The target is a metallo-beta-lactamase domain-containing protein from a Gammaproteobacteria bacterium.

Target sequence: MFSGDTTTNDGLWNTLNNKPPFDMLIVEAAFSDADRELSIASRHYCPELLAADLLKLAHRPKIYLTHPKPGDEDTIFTECRAHLSGYDLHRLCAGDSFTL

Starting nanobody, numbered sequentially along the chain: EVQLQASGGGFVQPGGSLRLSCAASGYTGDIDAIGWFRQAPGKEREFVSAISTDSSGITYYADSVKGRFTISRDNSKNTVYLQMNSLRAEDTATYYCAPFRLVGKFYLTPSYDYWGQGTQVTVSS

The two are predicted to dock like this:
């Protein structure tokens, strides 16, 4: 698990679970499960690794997935739904960026 | 504590345009993105668009509005805008803006109970 096997990561889940429920969560799911090694090396989620972390969350907010690798958008979303059945999943589209 | 105020709603015919404003006041250093949400009567509140507050200015859109709505930010005024074009009857809703905070790799909103007033958008012939 590339996001956490440290005391700091355990602190993150303890903190989130001890706070009142929150209604929405946005998270990057950048790679498909086929790209799991790249997901690990770059420290960006694939669906399997995202699901492993989200299972530690006691709350069930609406979850919005973003920043999929171009060309893999449908695959990543489908894999997320399979790993996270019963979760309220939504996907976001990237838009034009503005630097102000 | 940051405070966000949505404004700019109104009545418009299908195909028309409106620009919503979300003005931030108070301490904004803990905000990592600002998002627009909407709620039609009898429906759950849904995400519309968001923009990050850092220099990257990354934008996000729900599928239902992409290509029609544009989110932008004016850092000098601590204001986020939602330009809504090609409006449809199904866009009729109360529109809200809310902050996101980044915790680990997750952007989180406050509970709905802590959001301010919305602004009404009504699209009708």

All structures and outcomes here are predictions, with no binding experiments behind them.

## Design 1: T109L

Q: What does T109L, in the binder's CDR3, do?

A: The modelled interaction gets much stronger, and this design becomes the reference, the base for further substitutions and comparisons. Leucine keeps threonine's packing and backbone hydrogen bond with target M24 and adds backbone pairing with target D23. Binder F47 and F100 now also reach M24, so leucine may complete a nonpolar cluster around that methionine.

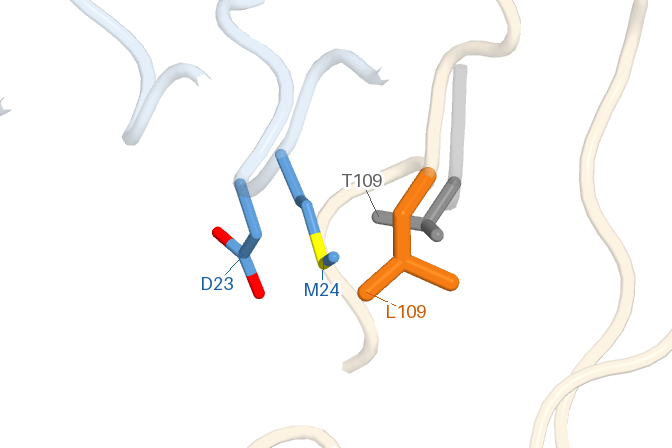
T109L beside target D23 and M24, with the old side chain gray, the new one orange and target residues blue. Only one of the repeated predictions is pictured each time, with dashes for its possible hydrogen bonds; the text counts only contacts that most of the models share.

## Design 2: K105T/F106V

Q: What if neighbouring CDR3 side chains shrink, with K105T/F106V?

A: The design ranks higher and becomes the reference. Threonine gives up lysine's salt bridge to target D5 and only grazes target L12. Valine keeps target L25 and V27 while trading W13, Y45 and L54 for the helical L12 and L16. A compact side chain may fit better between helix and strand, though neither substitution is tested alone.

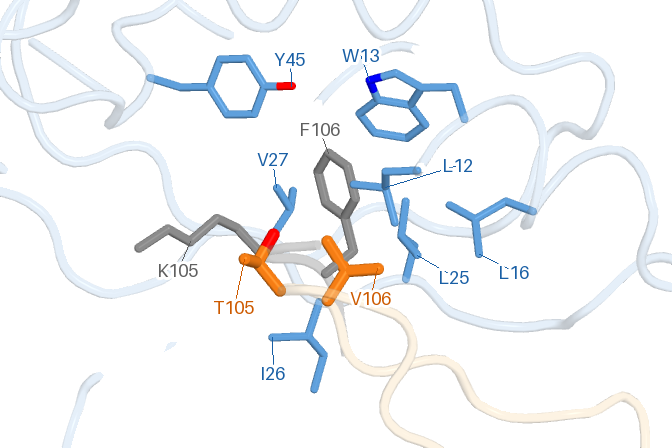
K105T/F106V among target L12, W13, L16, L25 and V27.

## Design 3: Y107M/L109Y

Q: How does Y107M/L109Y fare, where CDR3 runs along a target strand?

A: It scores far below the reference. Binder Y107 and L109 pair with the backbone of target I26, D23 and M24, but the variant cannot be placed reliably, so its contacts offer no explanation.

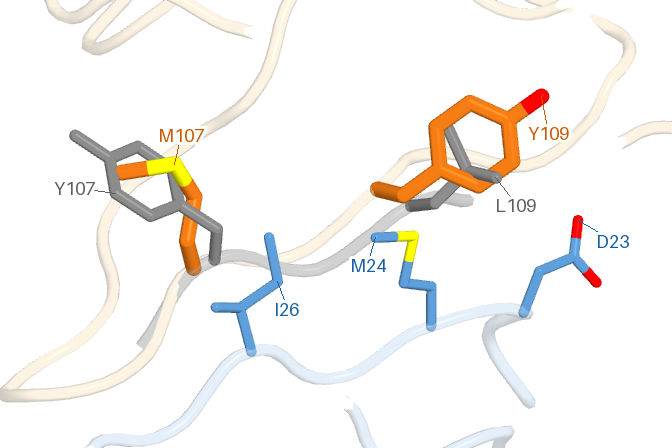
Y107M/L109Y with target D23, M24 and I26.

## Design 4: L108E/L109Y

Q: And L108E/L109Y, in the same stretch?

A: This ranks far lower, with no dependable binding geometry. In the reference, binder L108 rests against target K19 and F22. Glutamate may suit that aromatic ring poorly, but L109Y, shared with design 3, could also be responsible.

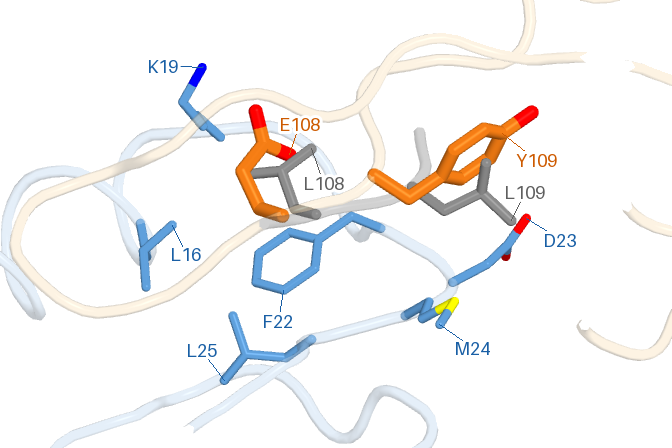
L108E/L109Y near target K19, F22, D23 and M24.

## Design 5: I58L

Q: What happens with I58L, over in CDR2?

A: It scores about level with the reference and is not kept. Isoleucine brushes target H67, and leucine brushes H67 and S97. Such marginal contact probably leaves little to distinguish the isomers.

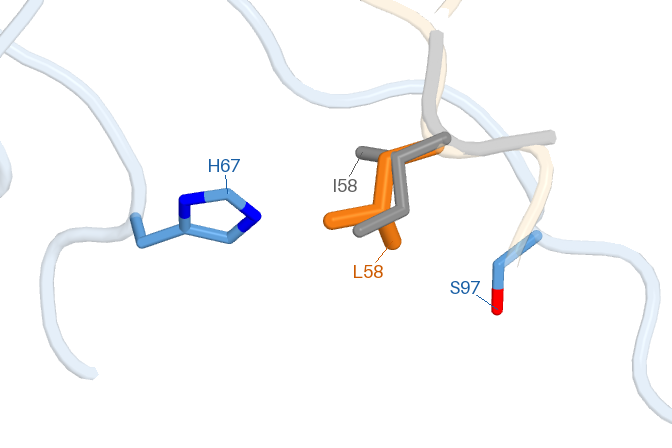
I58L beside target H67 and S97.

## Design 6: T105Y/L108I

Q: Where does the CDR3 pair T105Y/L108I rank?

A: It ranks higher, and both substitutions enter the reference. Where threonine hardly reached target L12, tyrosine lies against target N9, L12 and Y45 and hydrogen-bonds to Y45. Isoleucine keeps target F22 but drops K19, and binder V106 loses target L16. The tyrosine's new contacts are a plausible cause, although the paired change prevents firm credit.

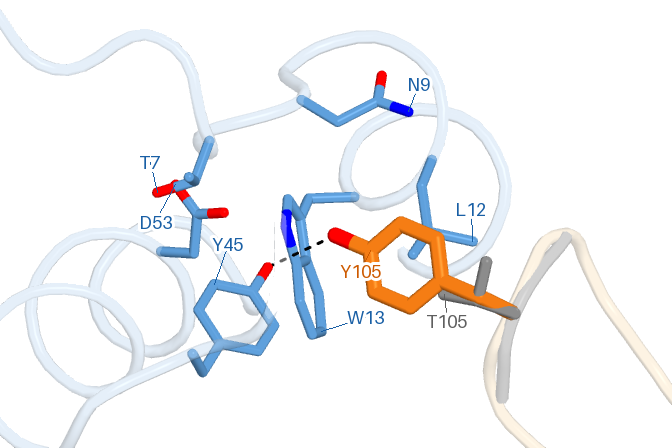
T105Y among target N9, L12, W13 and Y45.

## Design 7: Y107W/S111A

Q: What comes of enlarging a ring and removing a hydroxyl in CDR3, with Y107W/S111A?

A: The modelled interaction gets weaker. Tryptophan preserves tyrosine's packing and backbone bond with target I26. Alanine, however, cannot make serine's hydrogen bonds to target D23 and the P21 backbone, which suggests that the cost lies at binder position 111.

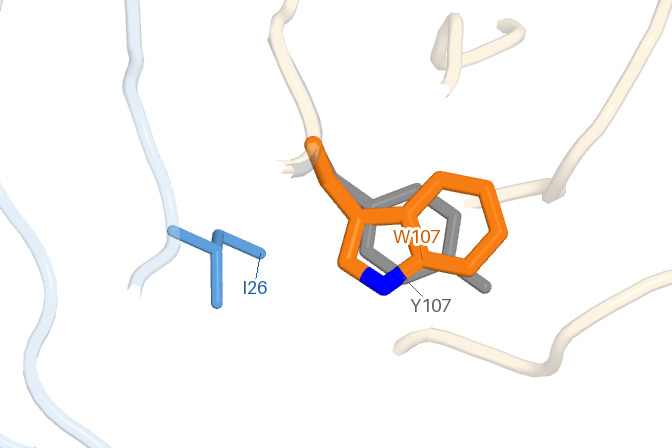
Y107W beside target I26.

## Design 8: G104N

Q: What if a CDR3 glycine gains a side chain, through G104N?

A: The design scores far below the reference. Glycine only skims target L12, and the asparagine variant's placement is uncertain. There may be too little room beside the target helix, or the loop may need backbone angles that favor glycine.

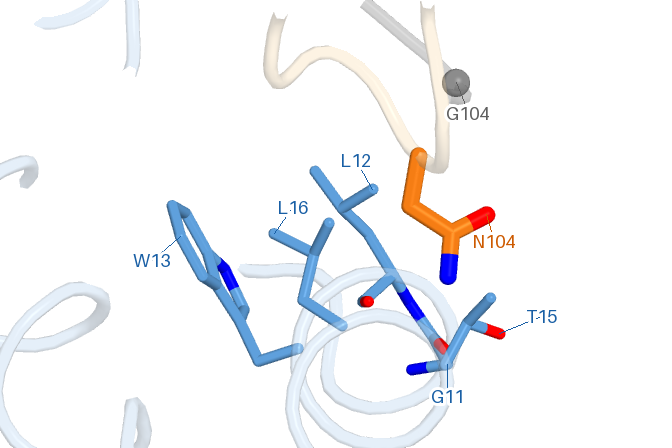
G104N laid onto the reference pose, near target G11, L12, W13, T15 and L16.

## Design 9: Y105M

Q: How does a flexible side chain compare with a ring, in Y105M?

A: Methionine ranks lower. It meets target F2 instead of N9, L12 and Y45, and the hydrogen bond to Y45 disappears. Nonpolar contact near the target's N-terminus apparently cannot replace what tyrosine supplies.

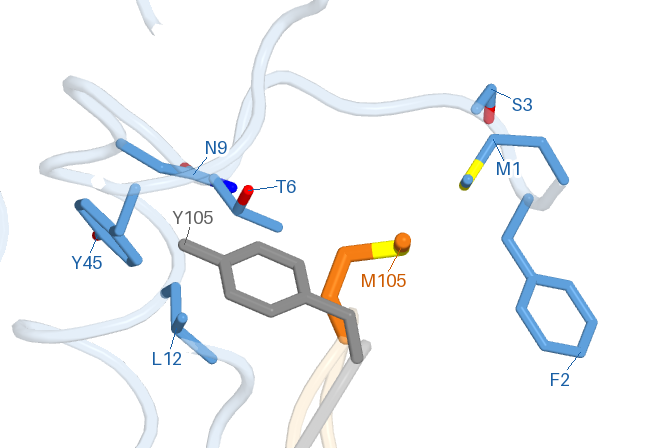
Y105M with target F2, N9, L12 and Y45.

## Design 10: S111E

Q: What does an acidic side chain do in S111E?

A: It makes the modelled interaction weaker. Serine's hydrogen bonds to target P21 and D23 give way to glancing contact with P21, F22 and D23. Glutamate lacks the hydroxyl donor and may be repelled by D23. Together with design 7, this suggests that serine's bonds matter.

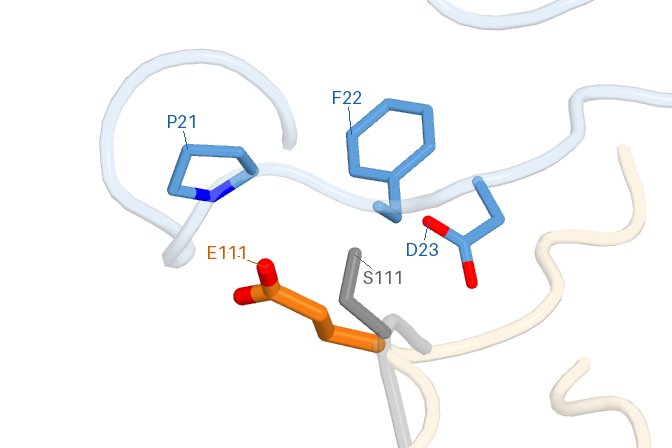
S111E beside target P21, F22 and D23.

## Design 11: Y105M/L109K

Q: What follows from Y105M/L109K, which puts a positive charge near target D23?

A: The design ranks far lower. Methionine exchanges tyrosine's contacts for target T6. Lysine retains leucine's backbone pairing and target M24 contact and forms a salt bridge with D23. Meanwhile, binder S111 loses its bond to the D23 side chain and gains bonds to the target backbone. Y105M alone costs less, so lysine probably adds to the loss despite its salt bridge.

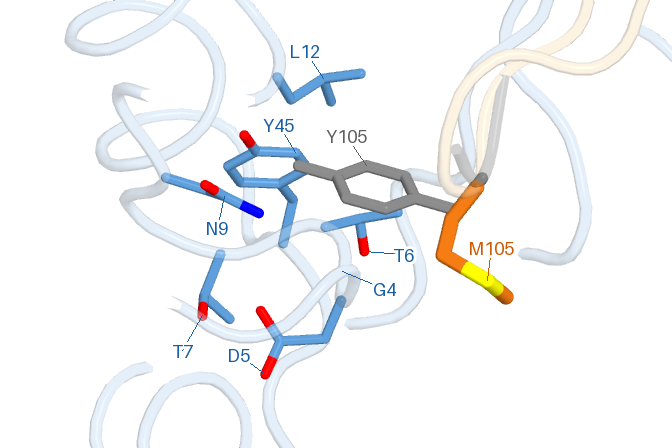
Y105M near target T6, N9, L12 and Y45.

## Design 12: Y107V/L109R

Q: How do the strand-pairing positions respond to Y107V/L109R?

A: The modelled interaction gets much weaker. Both keep their backbone bonds, with valine against target M1 and I26 and arginine against D23 and M24. Nearby binder residues gain contact with target T6 and L16, but S111 loses its bond to D23. Charge beside M24 or removal of the ring could each contribute.

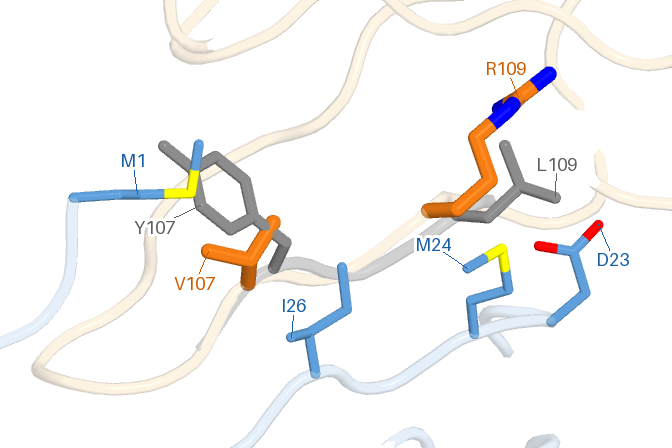
Y107V/L109R with target M1, D23, M24 and I26.

## Design 13: Y105F/I108L

Q: What about the conservative pair Y105F/I108L?

A: It scores below the reference. Phenylalanine still meets target N9, L12 and Y45 but cannot hydrogen-bond to Y45, while leucine regains target K19 alongside F22. The missing hydroxyl is a likely cause, though a preference for isoleucine at binder position 108 remains possible.

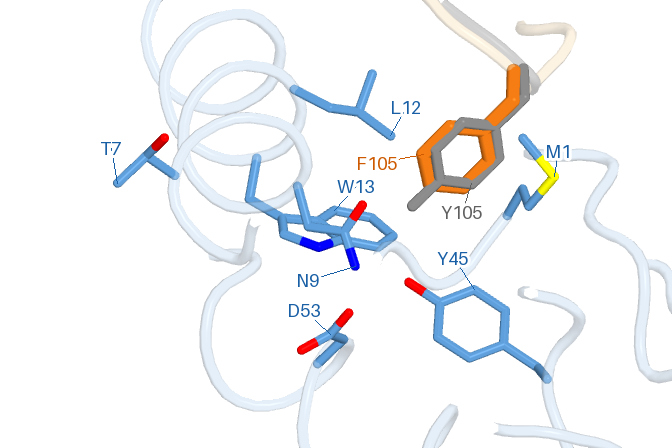
Y105F among target N9, L12, W13 and Y45.

## Design 14: Y107V/Y112R

Q: What happens when Y107V/Y112R replaces two CDR3 tyrosines?

A: The result ranks far lower, and no trustworthy complex emerges. In the reference, binder Y107 lies against target I26, while binder Y112 has no consistent target partner. Design 12 shares Y107V, which casts suspicion on valine without isolating it.

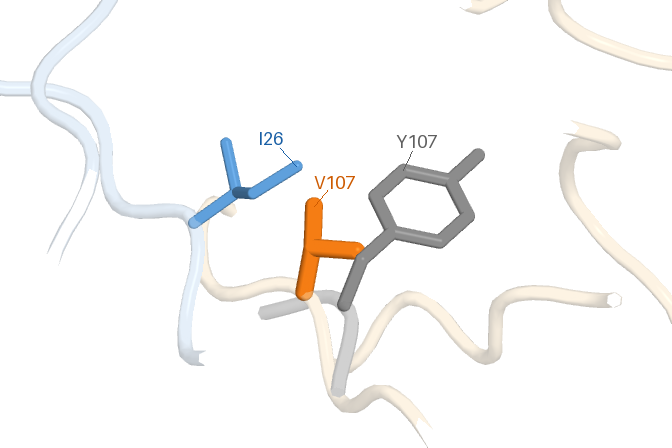
Y107V beside target I26.

## Design 15: Y105F/V106F

Q: How do adjacent phenylalanines perform, in Y105F/V106F?

A: They score far below the reference. Binder F105 touches target F2 and Y45, losing N9, L12 and the hydrogen bond. Binder F106 keeps target L25 and V27 and swaps L12 for W13, Y45 and L54. Other contacts form, but binder V103 loses target K19, and binder Y107 its packing against I26. The bulk may displace the loop, consistent with design 2.

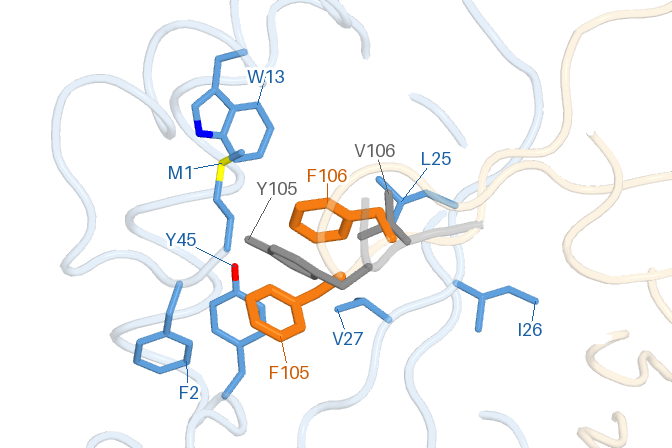
Y105F/V106F among target F2, W13, L25, V27 and Y45.

## Design 16: I58V/L109Y

Q: What is the effect of I58V/L109Y, spanning CDR2 and CDR3?

A: The modelled interaction becomes far weaker. Valine grazes target H67 as isoleucine did. Tyrosine keeps the backbone pairing and target M24 contact and also leans on D23, while binder I108 gains target L16. These contacts do not explain the drop, but every design containing L109Y ranks far lower.

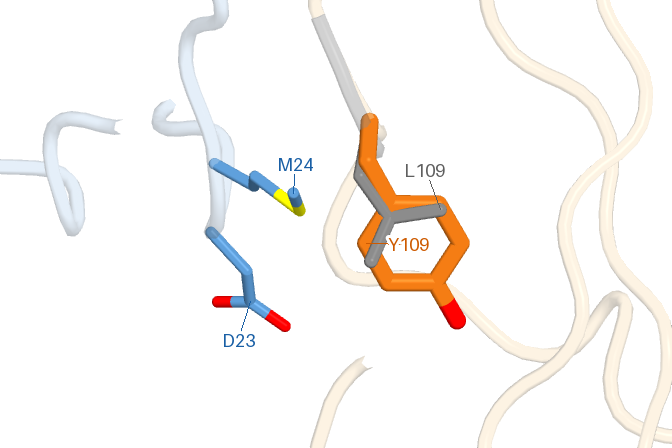
L109Y beside target D23 and M24.

## What the predictions favor

Design 6 is the overall best. It carries T109L/K105Y/F106V/L108I relative to the starting nanobody and scores far above it.

Final sequence: EVQLQASGGGFVQPGGSLRLSCAASGYTGDIDAIGWFRQAPGKEREFVSAISTDSSGITYYADSVKGRFTISRDNSKNTVYLQMNSLRAEDTATYYCAPFRLVGYVYILPSYDYWGQGTQVTVSS

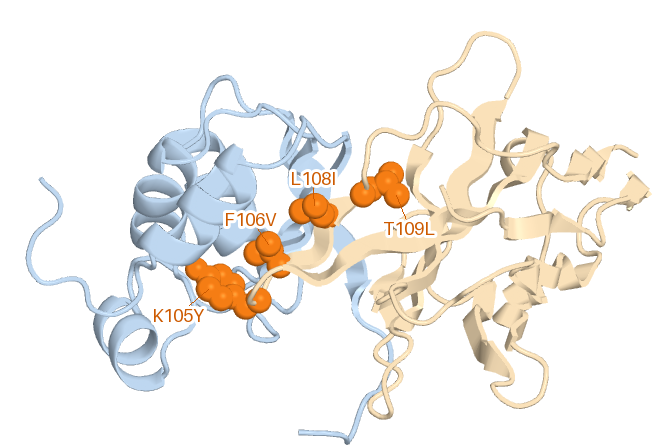
The final complex, with the target pale blue, the binder pale orange and side chains that differ from the start as orange spheres.

In this confidently predicted interface, CDR3 pairs with the target strand from D23 to I26. Binder framework residues F37 and F47 cover target M24, and binder E44 forms a salt bridge with target K62. Binder T59 and Y61 pair with the backbone of target G95 and C93, while binder Y60 meets target T66, H67 and L92. These supporting positions are untested.

Within the binder's CDR3, the predictions favor glycine at 104, tyrosine at 105 to hydrogen-bond with target Y45, and a compact nonpolar residue at 106. They also favor tyrosine at 107 against target I26, a branched nonpolar residue at 108 against F22, leucine at 109 against M24, and serine at 111 bonding to P21 and D23. Several of these preferences rest on paired substitutions.

They argue against asparagine at 104, methionine at 105, a bulky ring at 106, losing the ring at 107, tyrosine or positive charge at 109, and glutamate at 111. Extra contacts, even a salt bridge, do not by themselves improve predicted binding to this target.